Engineer: The target is a nucleotidyltransferase domain-containing protein: MDLRLVHPLFDRVRALELPPDTWVIFGSGPMIARGIIPLENDLDIMCLPATWDWARQFGPLDYLETEGVYVISIEDGAITLGTGWAYGDIDVPELITRADMIDGLPFAPLDAVVAYKKIAARPKDALHLKLIDDYLAAGHL

The starting design is a 73-residue minibinder: MKRASDYSPEDLERAYARLREKARALNPSFEGKPFDPAWYSSANIARLYRAAGYEPTTWEELDALIEEEVAAQ

Backbone model:
């Protein structure tokens, strides 16, 4: 897929030089990459444990109460880096294996985002699921 | 100070088992995942510490908790 990612935060992610094949952009990222929603505040990254420990150099430890997980808060929280998520069983190695490469960055598959949002069921997730449905109905992937 | 990834899998497994026991003391229904040295790191151990009643908020606090738990064996 030949989409171009123009938001400066994607360049900040590239600049981290995270070890290849050990991480994937998750959360709202796959929707953002497809233009389904705009990037507002942050990008969420999931990674393998060794990469997480290596990336400690980029920011402080932070506990996300709502998500029930520890992350590394990079760029004052504009980039969060974690190894798991509170809502349901997230198979991070599987997400990495199935990653969609968009403009040189790995994104979780859109179906994984759908599955996660159905479990999380936050108010914004209902809107996002509708937007994804519309996107897919228009013949996109 | 060592991070979780600097300890032997054997030391981490024993520390993990003790933390699971403490977590179950707080919530008898707590199960947690089986220990897997290839997967468990500072992040997974940090989540287990919270289930066991600790609340590390800095890297230094997390590393100190891990060192203490490993040394208790």
């Amino acid at each position: 897929m030949d989409l171009r990612l123009v938001h400066p935060l994607f360049d900040r992610v590239r600049a981290l030089e995270l070890p290849p094949d050990t991480w994937v952009i998750f959360g709202s990222g796959p929707m953002i990459a497809r233009g389904i929603i705009p990037l507002e505040n942050d990008l969420d990254i999931m990674c393998l444990p060794a990469t997480w420990d290596w990336a400690r150099q980029f920011g402080p430890l932070d506990y996300l109460e709502t998500e029930g997980v520890y992350v590394i808060s990079i760029e004052d929280g504009a980039i969060t880096l974690g190894t798991g998520w509170a809502y349901g069983d997230i198979d991070v190695p599987e997400l990495i294996t199935r990653a969609d490469m968009i403009d040189g960055l790995p994104f979780a598959p859109l179906d994984a985002v759908v599955a996660y949002k159905k479990i999380a069921a936050r108010p914004k997730d209902a809107l996002h699921l509708k937007l994804i449905d519309d996107y897919l109905a228009a013949g996109h992937l | 100070m060592k991070r979780a990834s600097d300890y032997s899998p054997e030391d981490l497994e024993r520390a993990y088992a003790r933390l699971r026991e403490k977590a179950r003391a707080l919530n008898p229904s707590f199960e947690g995942k089986p220990f897997d040295p290839a997967w468990y790191s500072s992040a997974n151990i940090a989540r287990l510490y919270r289930a066991a009643g600790y609340e590390p908020t800095t890297w230094e606090e997390l590393d100190a908790l891990i060192e203490e738990e490993v040394a208790a064996q």

What does the site look like?

Analyst: Every structure and effect described here is computed rather than measured. The target offers a hydrophobic patch around W52, L61, Y70 and I72, bordered by charged D53 and R56. The binder sets helix 2 and helix 3's W59 against it. From the binder's loops, R3 reaches target D53, and W39 rests on target L48, P49, V92 and P93.

Engineer: True or false: the S42→V + R50→F variant binds less tightly than the starting design.

Analyst: True, far less tightly by prediction. Originally, binder loop residue S42 touches target W52, while R50 on helix 2 lies against target Y63 and hydrogen-bonds to Y70. Phenylalanine cannot make that bond, but the variant has no reliable placement, so the cause is uncertain. The starting design remains the incumbent.

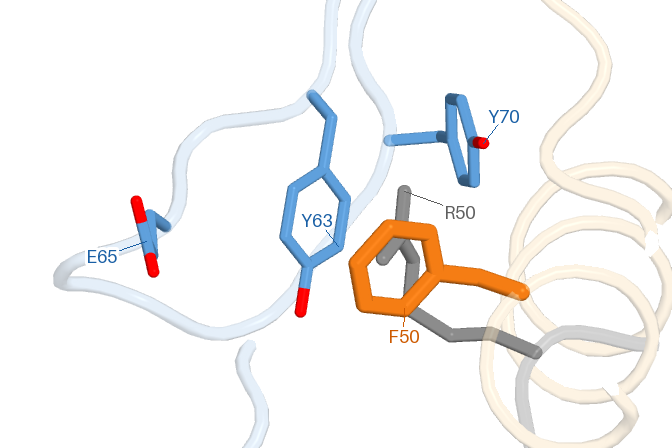
R50→F near target Y63, E65 and Y70, with the old side chain gray, the new one orange and target residues blue. The close-ups each come from a single predicted structure, whose polar contacts are dashed; the discussion ignores those that don't recur across predictions.

Engineer: Say whether A43→W raises binding.

Analyst: It doesn't; predicted binding is about flat. On helix 2, alanine touches target W52 and T83. Tryptophan meets W52, Y70 and G84 and hydrogen-bonds to Y70's backbone. Binder S42 gains a bond to target D53 as binder S5 loses one, so gains and losses may cancel. The swap is dropped.

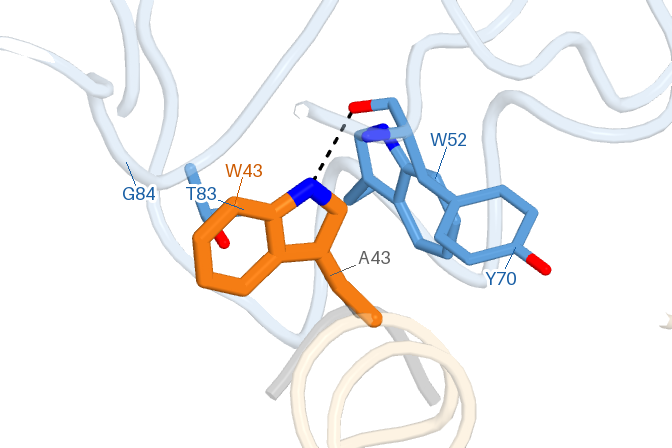
A43→W with target W52, Y70, T83 and G84.

Engineer: Give me a call on A43→D: keep, cut, or indifferent?

Analyst: Keep; predicted binding improves. Aspartate leaves target W52 for Y70, and its backbone hydrogen-bonds to target T83. Binder S42 and R47 also pick up target P49 and Y70, respectively. A short polar side chain may seat helix 2 better against these target loops. This becomes the incumbent.

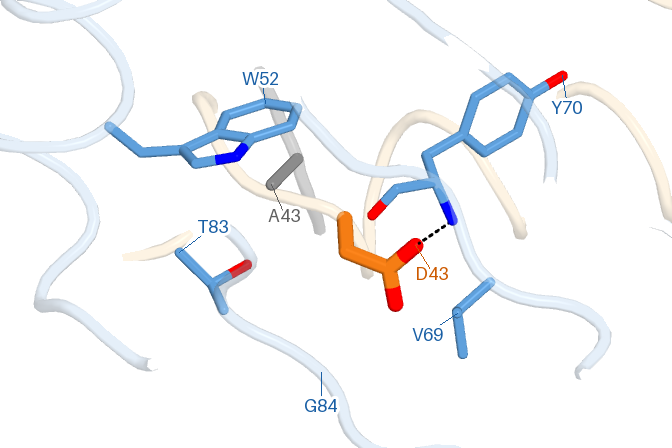
A43→D with target W52, V69, Y70, T83 and G84.

Engineer: How would you characterise the impact of A46→L + E55→R on the bound state?

Analyst: The modelled bound state is stabilised. On helix 2, alanine reaches only target Y70, whereas leucine spans W52, L61 and Y70, plausibly filling hydrophobic space. Binder loop position 55 just grazes Y70 either way. Neither swap can take sole credit, and both join A43→D in the incumbent.

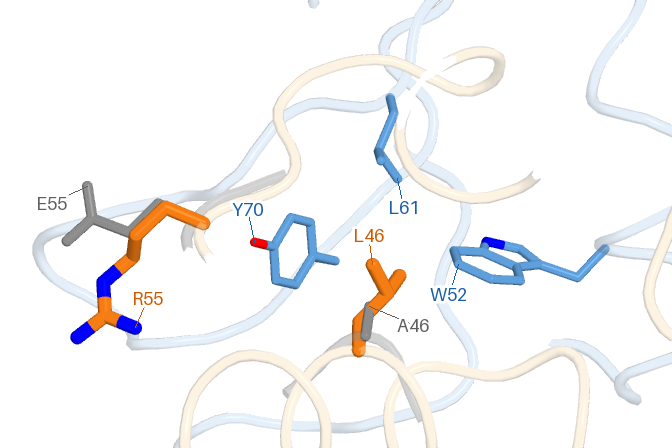
A46→L + E55→R with target W52, L61 and Y70.

Engineer: Should R3→K + R50→Y bind worse than the incumbent?

Analyst: Yes, it is predicted to be far worse. The incumbent's R3 forms a salt bridge with target D53 and hydrogen-bonds to its backbone; lysine merely leans on target D53 and R56. Tyrosine at 50 keeps target Y63 but loses Y70, hydrogen bond included. Either loss could matter, and neither swap stays.

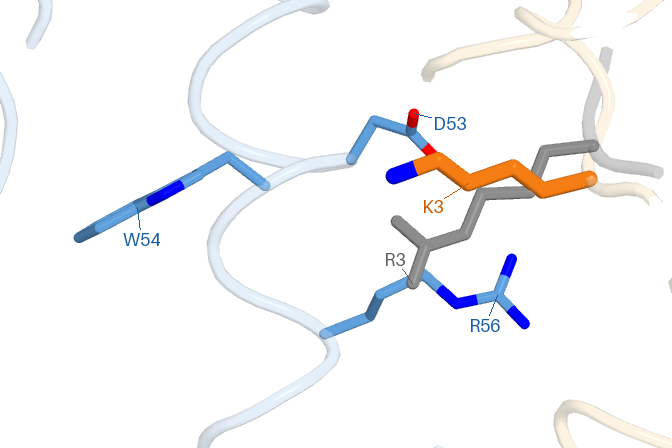
R3→K with target D53, W54 and R56.

Engineer: Give a verdict on R3→Y: tighter, looser, or same binding?

Analyst: Looser, by prediction, so arginine stays. Tyrosine lies against target D53 and R56 without the salt bridge or backbone bond, though binder S41 gains a bond to D53. Arginine's polar contacts apparently outweigh the cost of sitting near positively charged target R56.

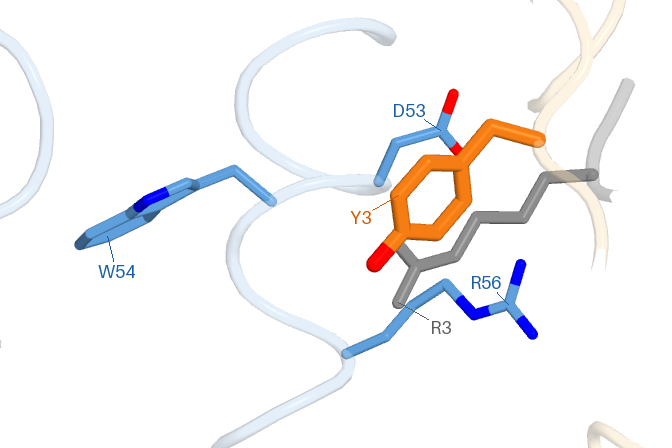
R3→Y with target D53, W54 and R56.

Engineer: True or false: K33→I + W39→F binds less tightly than the incumbent.

Analyst: True, the computed loss is large, and both loop swaps are discarded. Isoleucine gives up lysine's salt bridge to target D89 and finds no lasting partner. Phenylalanine keeps target P49 but loses V92 and P93, probably because its ring is smaller. Their separate costs are unknown.

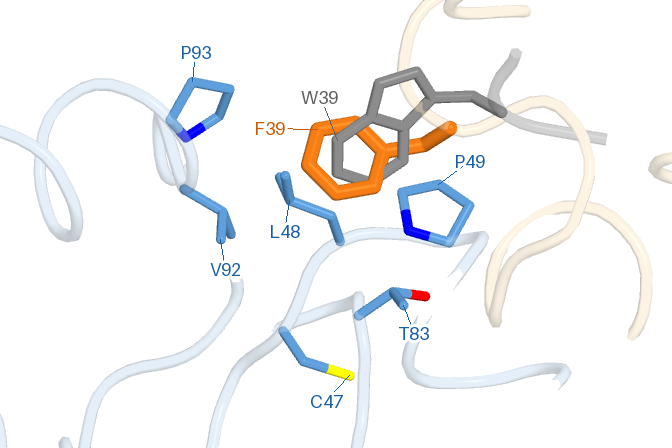
W39→F with target C47, L48, P49, T83, V92 and P93.

Engineer: Say whether D43→V + P56→E raises binding.

Analyst: It doesn't; it lowers predicted binding sharply. The incumbent's D43 nestles against target V69 and G84, bonds to Y70's backbone and uses its own backbone to bond to T83. Valine, with no polar side-chain atoms, only touches T83. Binder loop position 56 keeps its backbone bond to target Y70, though losing proline may loosen the loop. The incumbent stands.

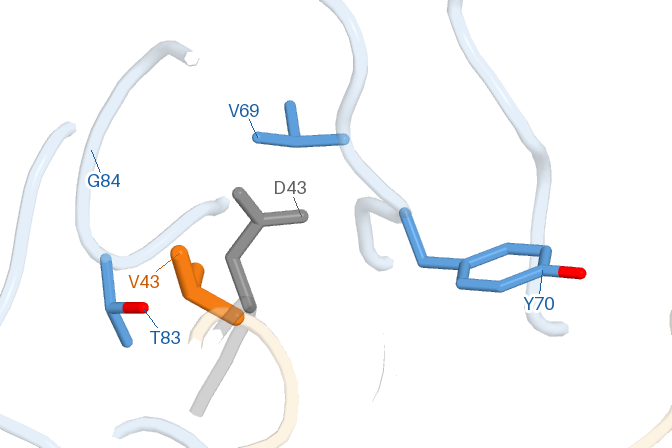
D43→V with target V69, Y70, T83 and G84.

Engineer: Your call on R3→Y + R55→E: keep, cut, or indifferent?

Analyst: Cut; expected binding worsens greatly. Tyrosine again loses the polar bonds to target D53. That swap alone costs less, which suggests binder position 55 matters, although both residues there only skim target Y70. The contacts don't explain the difference; glutamate may be repelled at longer range by this acidic target.

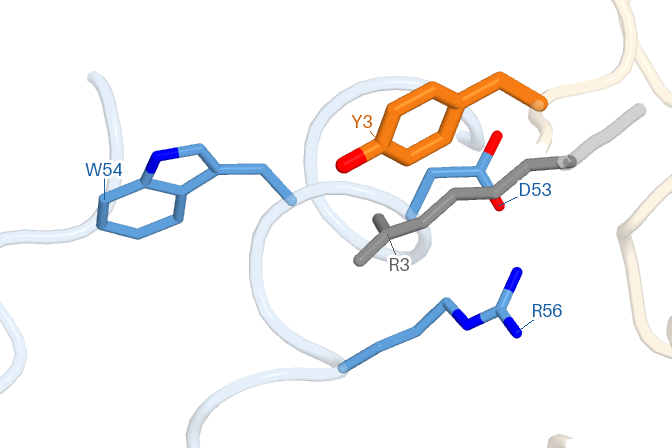
R3→Y beside target D53, W54 and R56.

Engineer: What does R3→A + L46→T do to the bound state?

Analyst: It is predicted to destabilise it, so both swaps go. Alanine hardly reaches target D53 and R56. Threonine, shorter and more polar than leucine, keeps target Y70 but lets go of W52 and L61. Lost polar bonds and lost hydrophobic cover may both contribute.

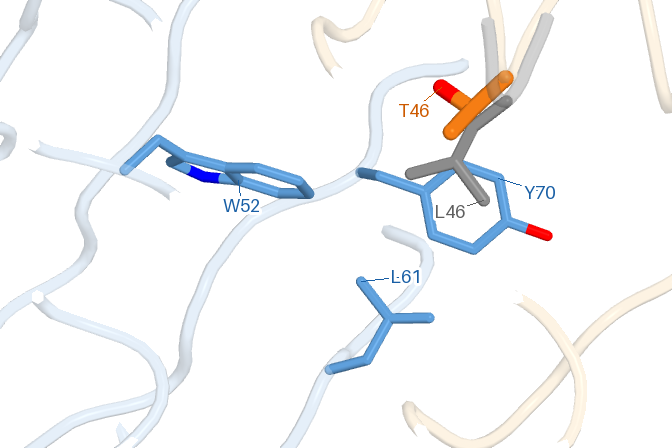
L46→T with target W52, L61 and Y70.

Engineer: Should we expect L46→W + P56→S to bind worse than the incumbent?

Analyst: Yes, the prediction is far worse, and the pair is dropped. Tryptophan may be too bulky for leucine's place among target W52, L61 and Y70, while serine may slacken the binder loop that bonds to Y70. The variant's position is too uncertain to confirm either idea.

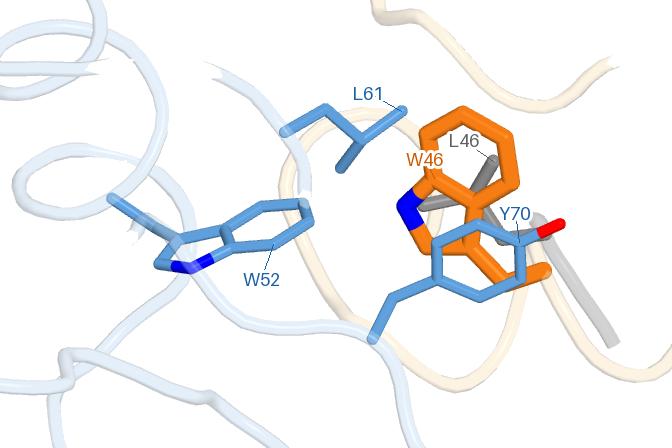
L46→W, overlaid on the incumbent's pose, with target W52, L61 and Y70.

Engineer: A verdict on S41→Y: tighter, looser, or same?

Analyst: About the same, as modelled. This loop serine touches target D53, while tyrosine only brushes target P49 and W52, so the added ring seems to bury little. Binder L62 takes over from binder L46 against target L61. Serine stays.

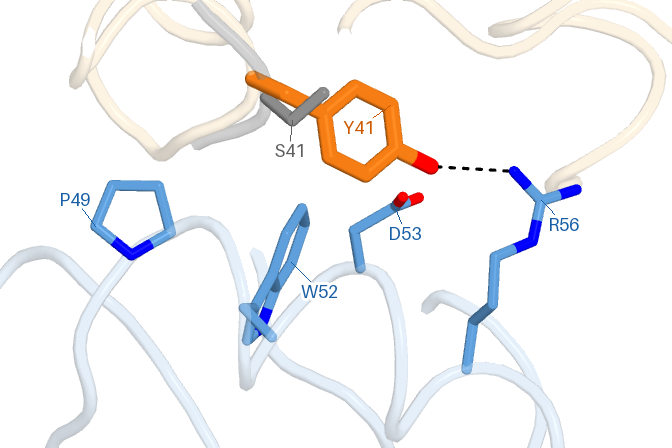
S41→Y with target P49, W52, D53 and R56.

Engineer: True or false: D43→Y + R50→H binds less tightly than the incumbent.

Analyst: True, by a wide predicted margin. Tyrosine retains target V69, T83 and G84 but lacks aspartate's bond to Y70's backbone. Histidine hydrogen-bonds to target Y63 instead of Y70. Binder P56 also loses its Y70 bond, and binder R3 its salt bridge. Dismantling the bonds around target Y70 is a plausible cause, and the incumbent holds.

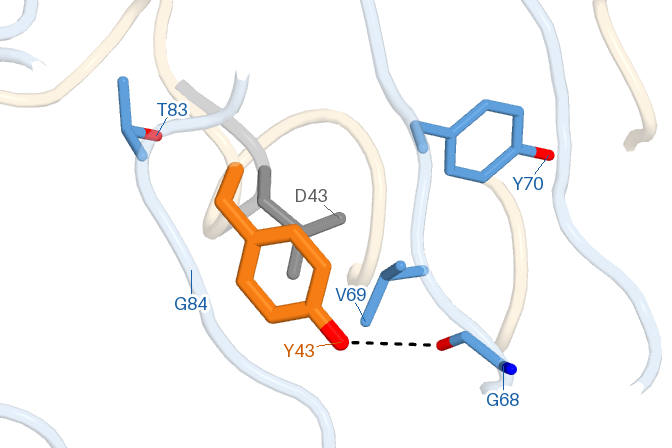
D43→Y with target G68, V69, Y70, T83 and G84.

Engineer: Does R3→H + P56→T raise binding?

Analyst: It doesn't; computed binding falls steeply. Histidine, shorter than arginine and mostly neutral, touches target R56 but loses D53. Threonine loses the backbone bond to target Y70, and binder D43 slips from target V69 and T83, suggesting the disturbance spreads. Neither swap is kept.

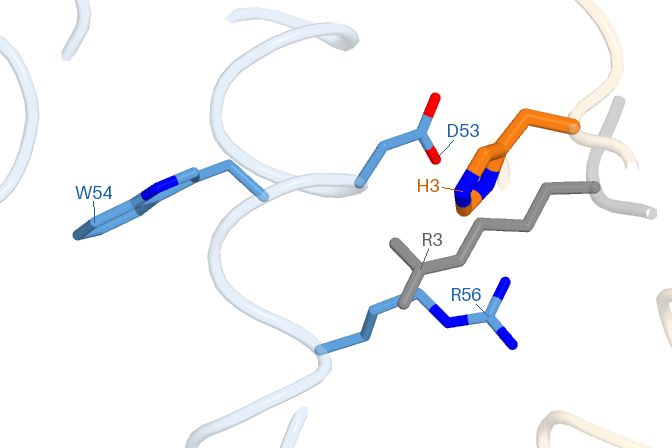
R3→H with target D53, W54 and R56.

Engineer: Keep, cut, or indifferent on W59→G?

Analyst: Cut; predicted binding is far weaker. This helix 3 tryptophan sits among target W52, R56, P60, L61 and I72 and hydrogen-bonds to target G59's backbone. Glycine offers only a backbone bond to target R56. The binder shifts, losing its salt bridge to target D89 and the bond from its R50 to target Y70. The indole appears to anchor the interface, though glycine may also weaken the helix.

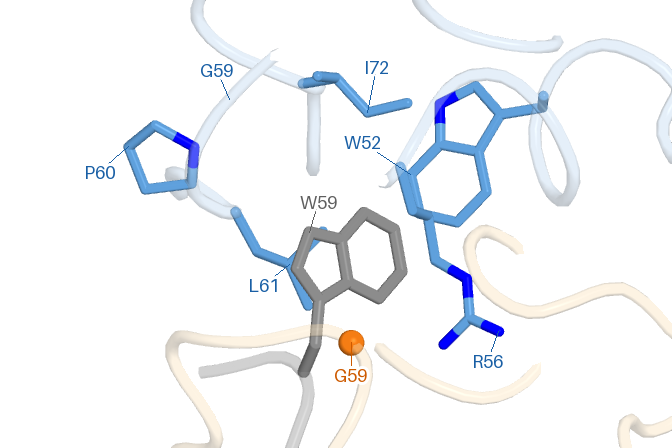
W59→G with target W52, R56, G59, P60, L61 and I72.

Engineer: How would you characterise the bound state with R47→F + W59→Y?

Analyst: Strongly destabilised in the prediction, so the pair is dropped. On helix 2, phenylalanine trades arginine's bond to target G68's backbone for contact with target A86. Tyrosine keeps tryptophan's neighbours and adds bonds to the backbones of target P60 and L61, so its contacts don't explain the fall. The lost G68 bond, or binder R3's lost salt bridge, may contribute.

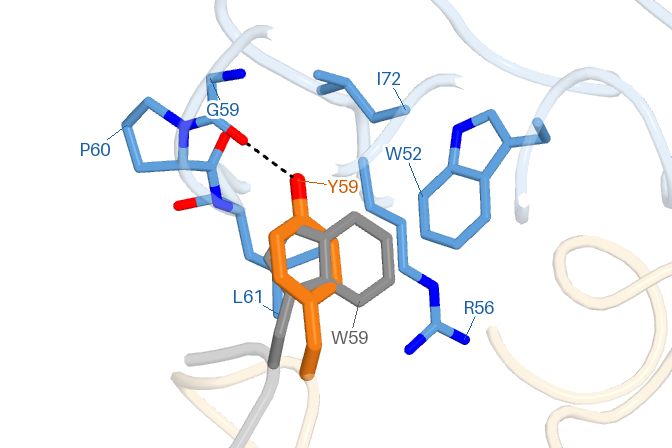
W59→Y with target W52, R56, G59, P60, L61 and I72.

Engineer: Which design comes out best overall?

Analyst: The one carrying A43→D + A46→L + E55→R, which has a confidently modelled interface and is predicted to bind far better than the start: MKRASDYSPEDLERAYARLREKARALNPSFEGKPFDPAWYSSDNILRLYRAAGYRPTTWEELDALIEEEVAAQ

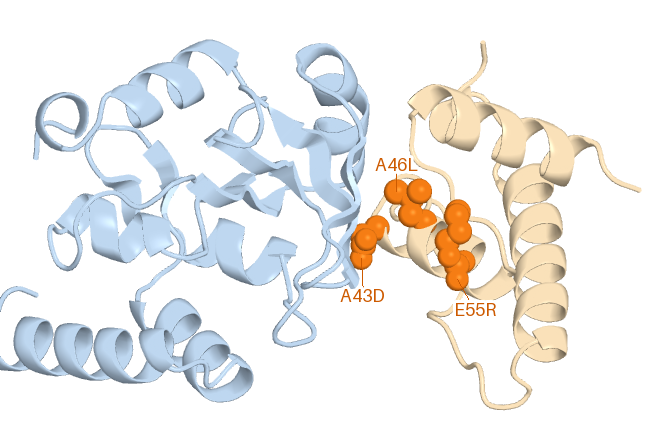
The whole final complex, target pale blue and binder pale orange, with the side chains changed from the start as orange spheres.

Engineer: So what does this target want from a binder?

Analyst: The predictions favor hydrophobic cover over target W52 and L61, from tryptophan at binder position 59 and a medium-sized leucine at 46. They favor hydrogen bonds around target Y70, from a short aspartate at binder position 43, arginine at 50 and the backbone of proline at 56. Binder position 3 does best with arginine facing target D53, and 55 seems to prefer arginine to glutamate. Binder K33, W39 and R47 look worth retaining, though, as with 46, 50 and 56, the evidence comes only from paired swaps.

The predictions argue against emptying position 59 or exchanging hydrogen-bonding arginines for rings, and aromatic bulk at 41 or 43 brings no expected gain.